How can a small protein grip an exposed strand edge, where backbone groups need hydrogen-bond partners and hydrophobic side chains lie among charged ones? That is the problem at this site on the bacterial 16S rRNA (guanine(966)-N(2))-methyltransferase RsmD.

Target sequence: MKIVAGHFRGRKLFVPKNNDIRPTSDKIRGAVFNMLQSRGVLDGAHVLDAFCGTGALGLEALSRGASSCVFMDKARDSLSLAQDNADMLGVEAAFLLRDATKLNIRTENIPAYNLVFLDPPYAKGLVFTTLQGLLDGDWIAPEGWIVCEAERAFTYSGIAGCEMDNEKTYGDTKITLIRLTNHA

Starting 70-residue minibinder: RIDYQEILDEVKAGKISEENREQLREKRPSLALLVEAAENPDDDFEVTYSGLSDEALEAGRQIMRFIRNQ

Predicted structure:
Amino acid sequence: MKIVAGHFRGRKLFVPKNNDIRPTSDKIRGAVFNMLQSRGVLDGAHVLDAFCGTGALGLEALSRGASSCVFMDKARDSLSLAQDNADMLGVEAAFLLRDATKLNIRTENIPAYNLVFLDPPYAKGLVFTTLQGLLDGDWIAPEGWIVCEAERAFTYSGIAGCEMDNEKTYGDTKITLIRLTNHA
Amino acid sequence: RIDYQEILDEVKAGKISEENREQLREKRPSLALLVEAAENPDDDFEVTYSGLSDEALEAGRQIMRFIRNQ
Repeated sequence: MKIVAGHFRGRKLFVPKNNDIRPTSDKIRGAVFNMLQSRGVLDGAHVLDAFCGTGALGLEALSRGASSCVFMDKARDSLSLAQDNADMLGVEAAFLLRDATKLNIRTENIPAYNLVFLDPPYAKGLVFTTLQGLLDGDWIAPEGWIVCEAERAFTYSGIAGCEMDNEKTYGDTKITLIRLTNHA
Repeated sequence: RIDYQEILDEVKAGKISEENREQLREKRPSLALLVEAAENPDDDFEVTYSGLSDEALEAGRQIMRFIRNQ
């Protein structure tokens, strides 16, 4: 697993012990970020990596010009691994031991995110639960972007205030790009 | 330029100035989370940081100690 492009291109990330390295994960991440880059989403973005795991998604965003990233995971081992990877790269970031499905309402003291990655465990309905909670809590900035990584069977059925921009399937993984609209 | 000692003093006094809030949001958004936590404590909330200067990291550590001693 490695950073695909940007300032940290080619840097290898630490992975969980006995974890298989999946070449398609680097390929899928490359494709996702090419779509984001072509839409001008990355430069200056304030990013939330809501189920961060190794931190690969948030770290790729920082490598490609995002201004900040908050990494969330409810598993301490995952969050520690993401922090080890950020430390190795020398990037500034915050790491929250938190369940992204249970966020409070955002106060005006915390900036909203204009790019959110939702890569929860597959087939548990967590994409919609988390996205709805982020919308209800005002965590997504106006015209913000949400990238959902889910199982192939996942279907975006629409949520008020959001529009699907694009959807692509890569083997057993479906990527859905969603944009927040000003229809609230 | 962020005045971390002033921010720390304001956190301990419970009165964060709008100027310092705005500087944190813009220049150190990762530390803005600690200011929010100090105003609205949450026992399940755990935050760590990477990539901060020694001065910013020390300010963050002192804010965390203050929160935990509430």

All structures and binding outcomes here are computed predictions, not measurements. Each mutant is built on and compared with the working design, the best so far. Substitutions always refer to the binder.

## Mutant 1: Strand valine

What does V47T do in the binder's strand?

Result: It is predicted to impair binding. V47 rests against target L96, whereas the mutant has no reliable placement. Threonine keeps valine's shape but swaps a methyl for a hydroxyl, which probably suits a leucine neighbor poorly.

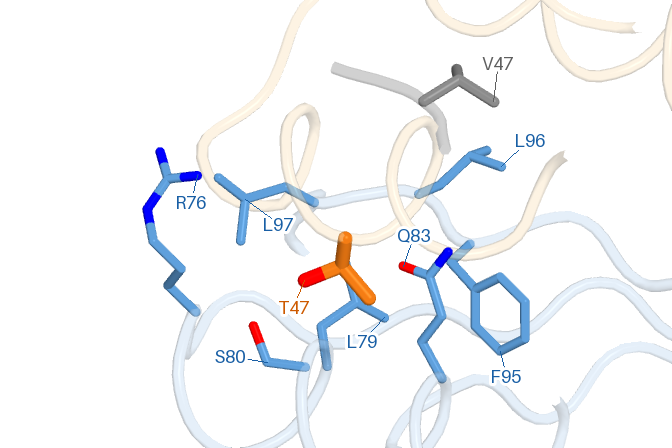
V47T near target F95, L96 and L97, overlaid on the earlier pose, with the old side chain gray, the new one orange and target residues blue. Here and below, any dashes link polar atoms that lie close in one sampled model; the discussion ignores those that don't recur across predictions.

## Mutant 2: Along the strand

How does F45I+E46Y+T48Q fare, in and just before the strand?

Result: The modelled interaction gets weaker, and the pose becomes uncertain. Binder F45 originally touches target L96 and R98, E46 forms a salt bridge with target R76, and T48 hydrogen-bonds to target Q83. Losing the aromatic ring, the charge or the short hydroxyl side chain could each matter.

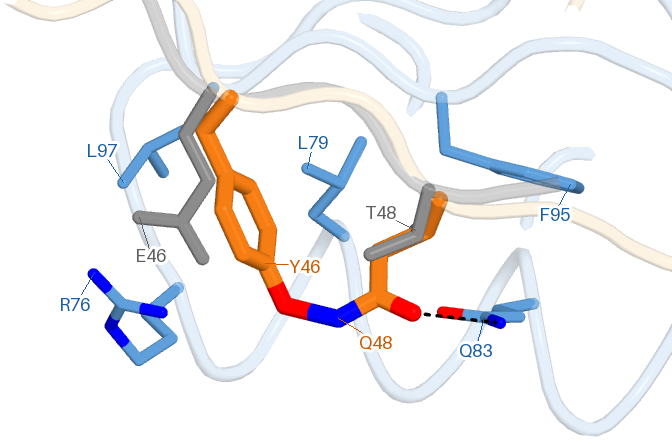
T48Q and E46Y with target R76, Q83, F95 and L97.

## Mutant 3: Two hydrophobic positions

What follows from L33I+V47A, in helix 3 and the strand?

Result: The pair is predicted to be deleterious, with no dependable pose. Both original residues contact target L96. Reshaping one and shrinking the other may leave that leucine poorly covered.

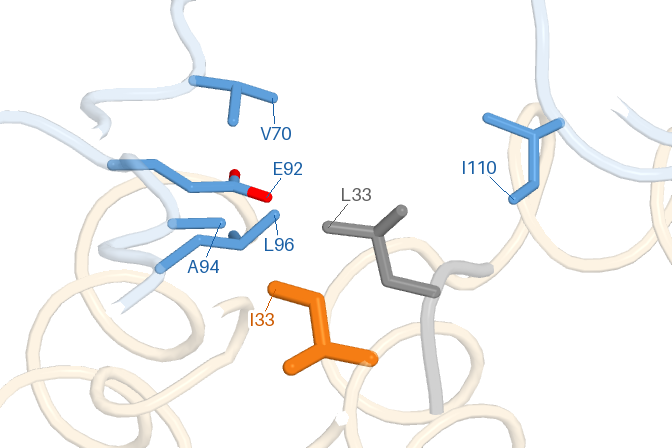
L33I near target A94, L96 and I110, overlaid on the earlier pose.

## Mutant 4: A helix charge

Does E39K, a charge reversal in helix 3, matter?

Result: It is predicted to be neutral. Lysine only grazes target N109, to which glutamate donates no hydrogen but accepts one, and binder R25 loses its hydrogen bond to that residue's backbone. Both bonds seem dispensable. The starting sequence remains the working design.

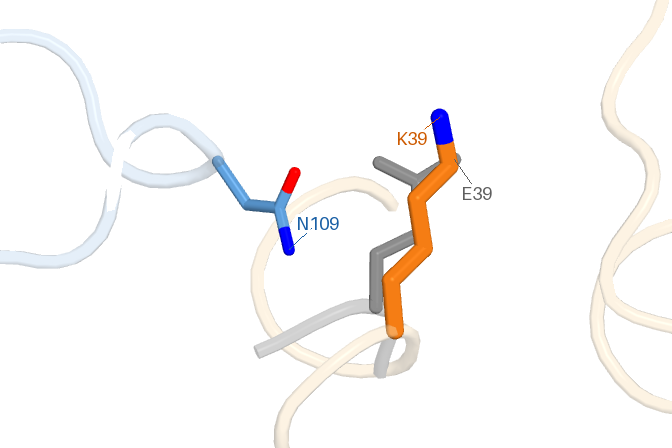
E39K beside target N109, with the old binder overlaid on the new pose.

## Mutant 5: Helix and loop

What happens with L33K+P41G+D43E, in helix 3 and the following loop?

Result: The modelled interface deteriorates, and placement is unreliable. Lysine puts a charge where leucine meets target L96, a plausible cost. Binder P41 and D43 have no lasting target contacts, although glycine could loosen their loop.

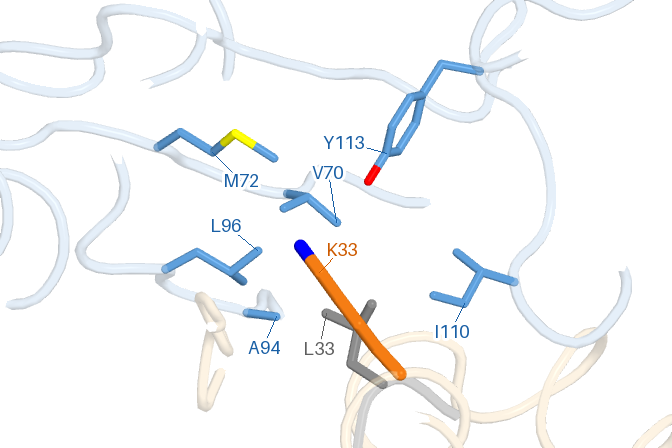
L33K near target V70, L96 and I110, overlaid on the earlier pose.

## Mutant 6: A strand charge

How does the helix substitution L33I fare with a strand charge reversal, as L33I+E46R?

Result: The combination is predicted to diminish binding and yields no trustworthy pose. Arginine replaces the acidic partner of target R76, suggesting repulsion, but reshaping the binder's contact with target L96 may also contribute.

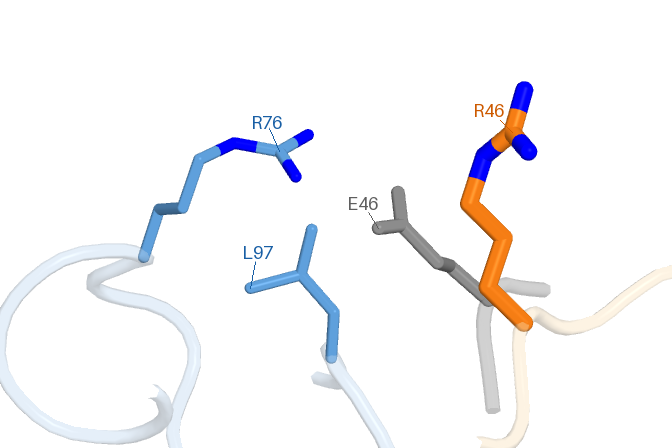
E46R with target R76 and L97.

## Mutant 7: The second helix

What is the effect of R25Y+E26Q+D43E, in helix 2 and the loop before the strand?

Result: Predicted binding is essentially unchanged. Binder Y25 keeps the hydrogen bond to the target N109 backbone and touches target P111. Binder E43 gains a hydrogen bond to target N104, while Q26, like E26, makes no lasting contact. Extra contacts need not help, and these substitutions are not kept.

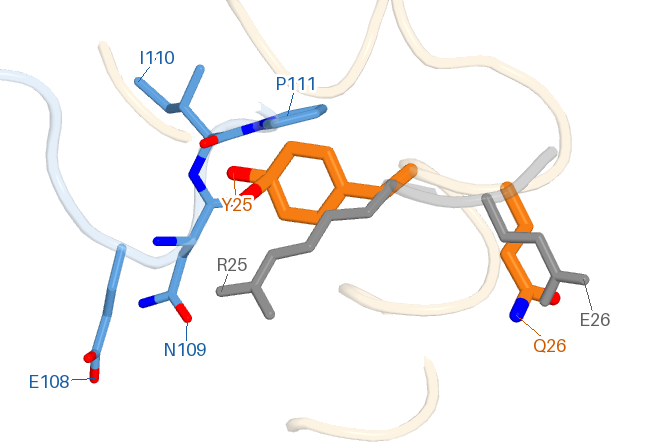
R25Y and E26Q with target N109, I110 and P111.

## Mutant 8: Two aromatic rings

What does A37Y+L52F do, in helix 3 and the loop after the strand?

Result: It is predicted to improve binding and becomes the working design. Binder Y37 reaches target L96 and I110, which alanine does not, and F52 touches target V91 as well as E92. Binder Y49 gains a hydrogen bond to target E92, while S30 loses one and L33 leaves target L96. Broader hydrophobic coverage may help, but neither substitution is tested alone.

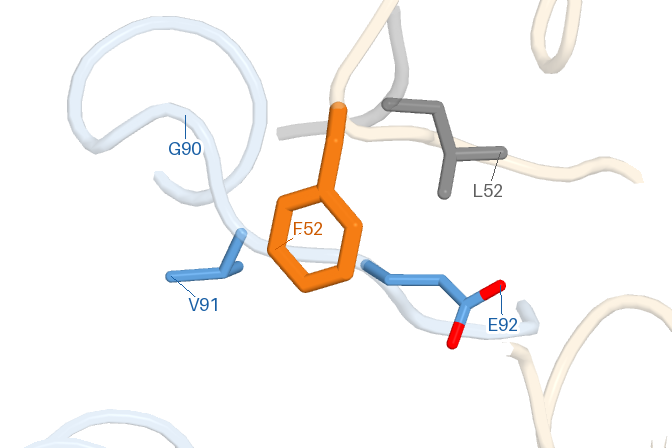
L52F beside target G90, V91 and E92, with the old binder overlaid on the new pose.

## Mutant 9: Around the strand's end

How does Y49N+F52R fare, exchanging two rings for polar side chains?

Result: The modelled interaction gets much weaker, with no convincing pose. Binder Y49 lies against target E92 and hydrogen-bonds to it, while F52 covers target V91 and E92. Asparagine may be too short to replace tyrosine, though arginine's share is unknown.

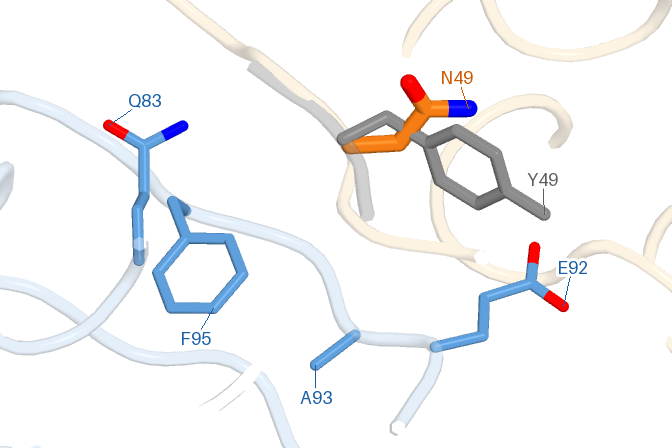
Y49N with target Q83, E92, A93 and F95.

## Mutant 10: A helix serine

What follows from S30D, early in helix 3?

Result: It is predicted to impair binding severely. Serine nestles against target E92 and A93, but with aspartate the pose is uncertain. A larger, negative side chain probably fits badly beside the target's glutamate.

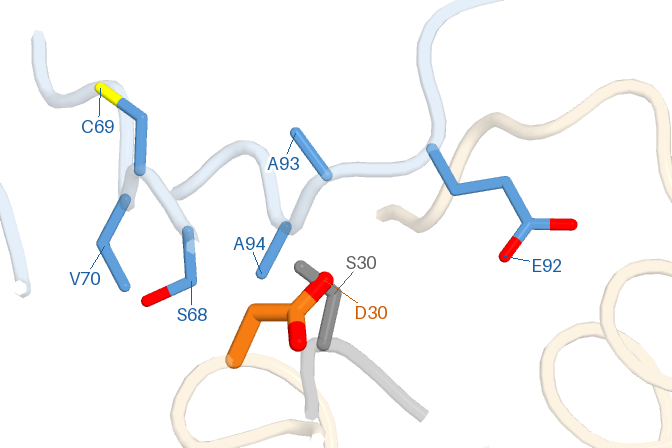
S30D with target E92, A93 and A94.

## Mutant 11: Three structural elements

What happens with R28M+L33N+S50A, spanning loop, helix and strand?

Result: The modelled interface deteriorates sharply, leaving no reliable placement. Methionine removes a positive charge beside target E92, and asparagine makes the contact with target I110 polar. Alanine lacks the hydroxyl through which binder S50 bonds to target Q83 and D87. Any of these could contribute.

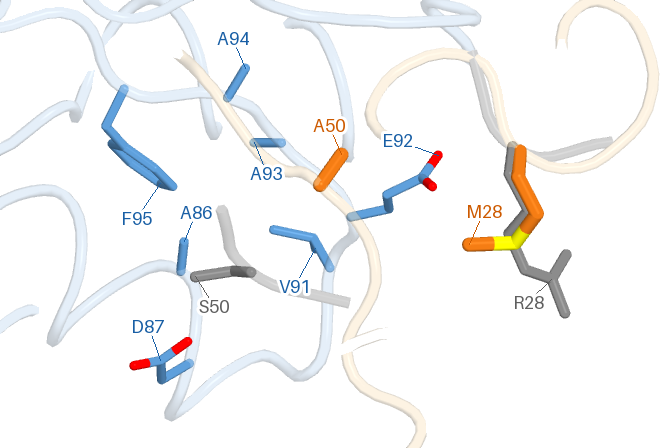
S50A and R28M near target D87, E92 and F95, overlaid on the earlier pose.

## Mutant 12: Proline and two loops

What is the effect of P29A+D42T+F52L, at the start of helix 3 and on either side of the strand?

Result: It is predicted to diminish binding. Binder position 29 shifts from target S68 to P111, T42 loses aspartate's salt bridge with target R98, and L52 keeps target E92 but loses V91. New bonds from binder Y4 and K27 to target E92 apparently fail to compensate.

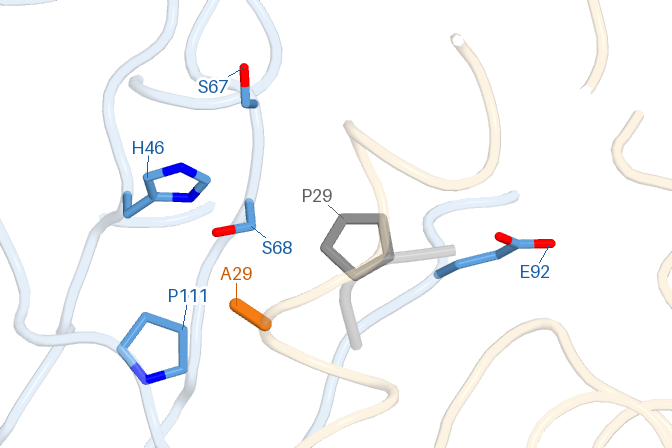
P29A with target H46, S68 and P111.

## Mutant 13: One hydroxyl

Does F45Y, just before the strand, make a difference?

Result: It is predicted to boost binding greatly and is carried forward. Like phenylalanine, tyrosine lies against target L96 and R98. Binder S30 regains target A94, while Y37 loses target L96 and I110, and L33 loses target I110. The hydroxyl may suit the polar surroundings of the target arginine, but the contacts do not explain so large a gain.

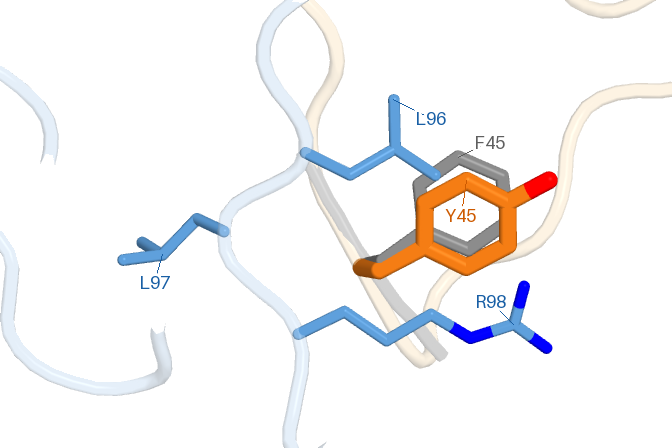
F45Y with target L96, L97 and R98.

## Mutant 14: Moving a ring

How does L31Y+F52L fare, in helix 3 and the loop after the strand?

Result: The modelled interaction gets far weaker. Binder Y31 loses leucine's faint contact with target E92, which L52 still touches. Binder P29 leaves target S68 and S30 leaves target E92 and A93, while L33 and E36 gain contacts. The bulky tyrosine may displace the start of the helix.

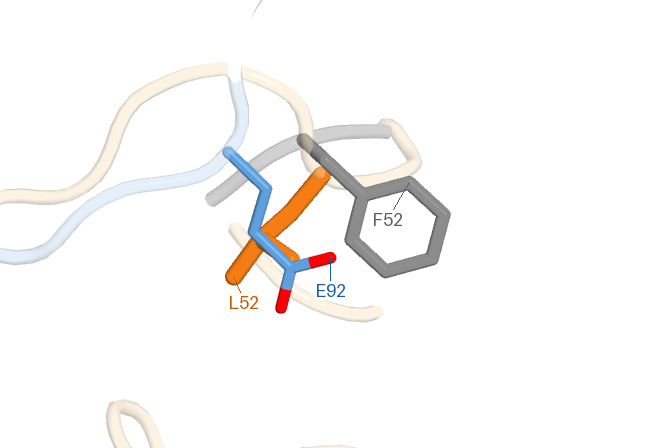
F52L beside target E92, with the old binder overlaid on the new pose.

## Mutant 15: Shorter and longer

What does S30A+D42E do, in helix 3 and the following loop?

Result: The pair is predicted to be strongly deleterious. Yet alanine retains serine's contacts with target E92, A93 and A94, and glutamate, like aspartate, only brushes target R98 and N104. The contacts leave this decline unexplained.

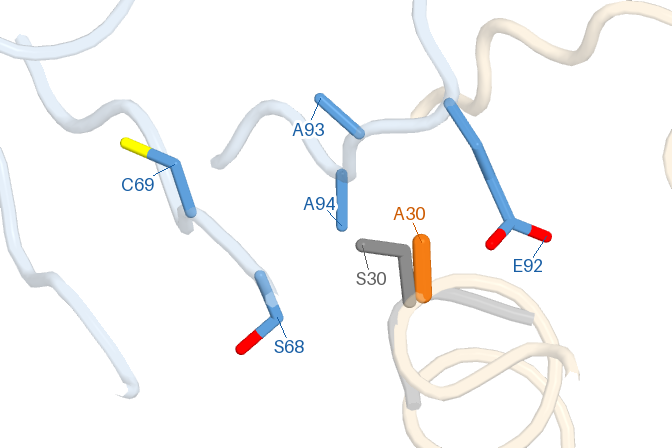
S30A with target E92, A93 and A94.

## Mutant 16: Lysines and a valine

What follows from R21K+L33V+F52K, in helix 2, helix 3 and the loop after the strand?

Result: The modelled interface improves, and all three substitutions join the working design. Binder K21 newly touches target N109, and position 33 moves from target V70 to A94 and I110. Binder K52 keeps the contact with target E92, now with a complementary charge. Binder P29 gains target P111 and E36 hydrogen-bonds to target T107, so the helix may sit better, though credit cannot be divided.

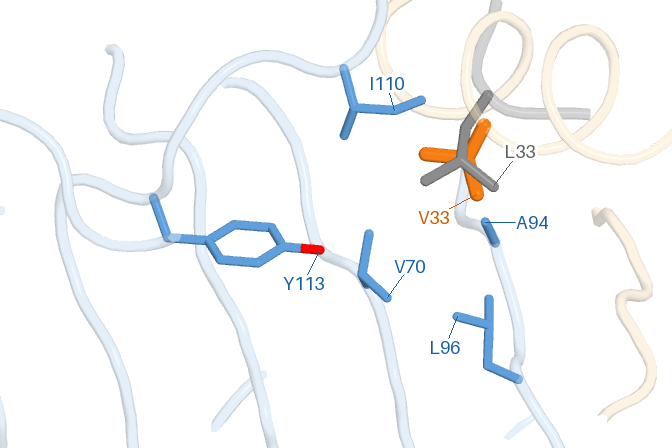
L33V with target V70, A94, L96 and I110.

## Mutant 17: Arginines and a glutamine

What happens with A32Q+E46R+K52R, in helix 3, the strand and the loop after it?

Result: It is predicted to impair binding greatly and is not kept. Binder Q32 gains a hydrogen bond to the target N109 backbone. However, R46 loses the salt bridge with target R76 despite keeping its backbone pairing with target L97, and R52 leaves target E92 to skim G90. Lost charge pairing is a plausible cause.

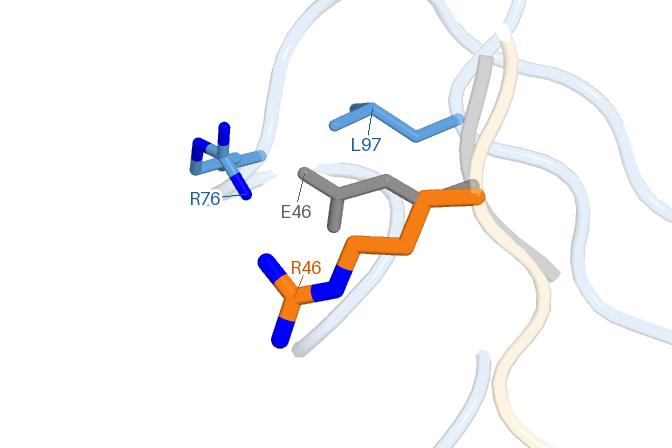
E46R with target R76 and L97.

## What the target wants

The best design is mutant 16, which carries R21K+L33V+A37Y+F45Y+L52K relative to the start. It is predicted to bind far better, with a confidently modelled interface.

Final sequence: RIDYQEILDEVKAGKISEENKEQLREKRPSLAVLVEYAENPDDDYEVTYSGKSDEALEAGRQIMRFIRNQ

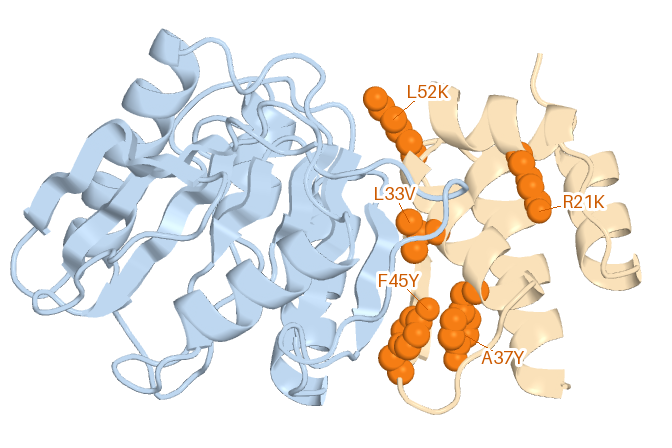
The final complex, with the target pale blue, the binder pale orange and side chains that differ from the start as orange spheres.

The predictions favor a binder strand whose positions 46, 48 and 50 pair with the backbone of target L97, F95 and A93. Their side chains supply an acid for target R76 and small hydroxyl groups for target Q83 and D87. Tyrosine at binder position 45 and valine at 47 cover target L96, and these choices have direct support from single substitutions.

Grouped substitutions give less certain support to serine at binder position 30, a compact hydrophobic residue at 33 facing target A94 and I110, and R28, Y49 and K52 around target E92. Binder positions 25 and 39 appear tolerant.

The predictions disfavor threonine at binder position 47 and aspartate at 30. Arginine at 46 and lysine or asparagine at 33 also look risky, although each appears only alongside other substitutions.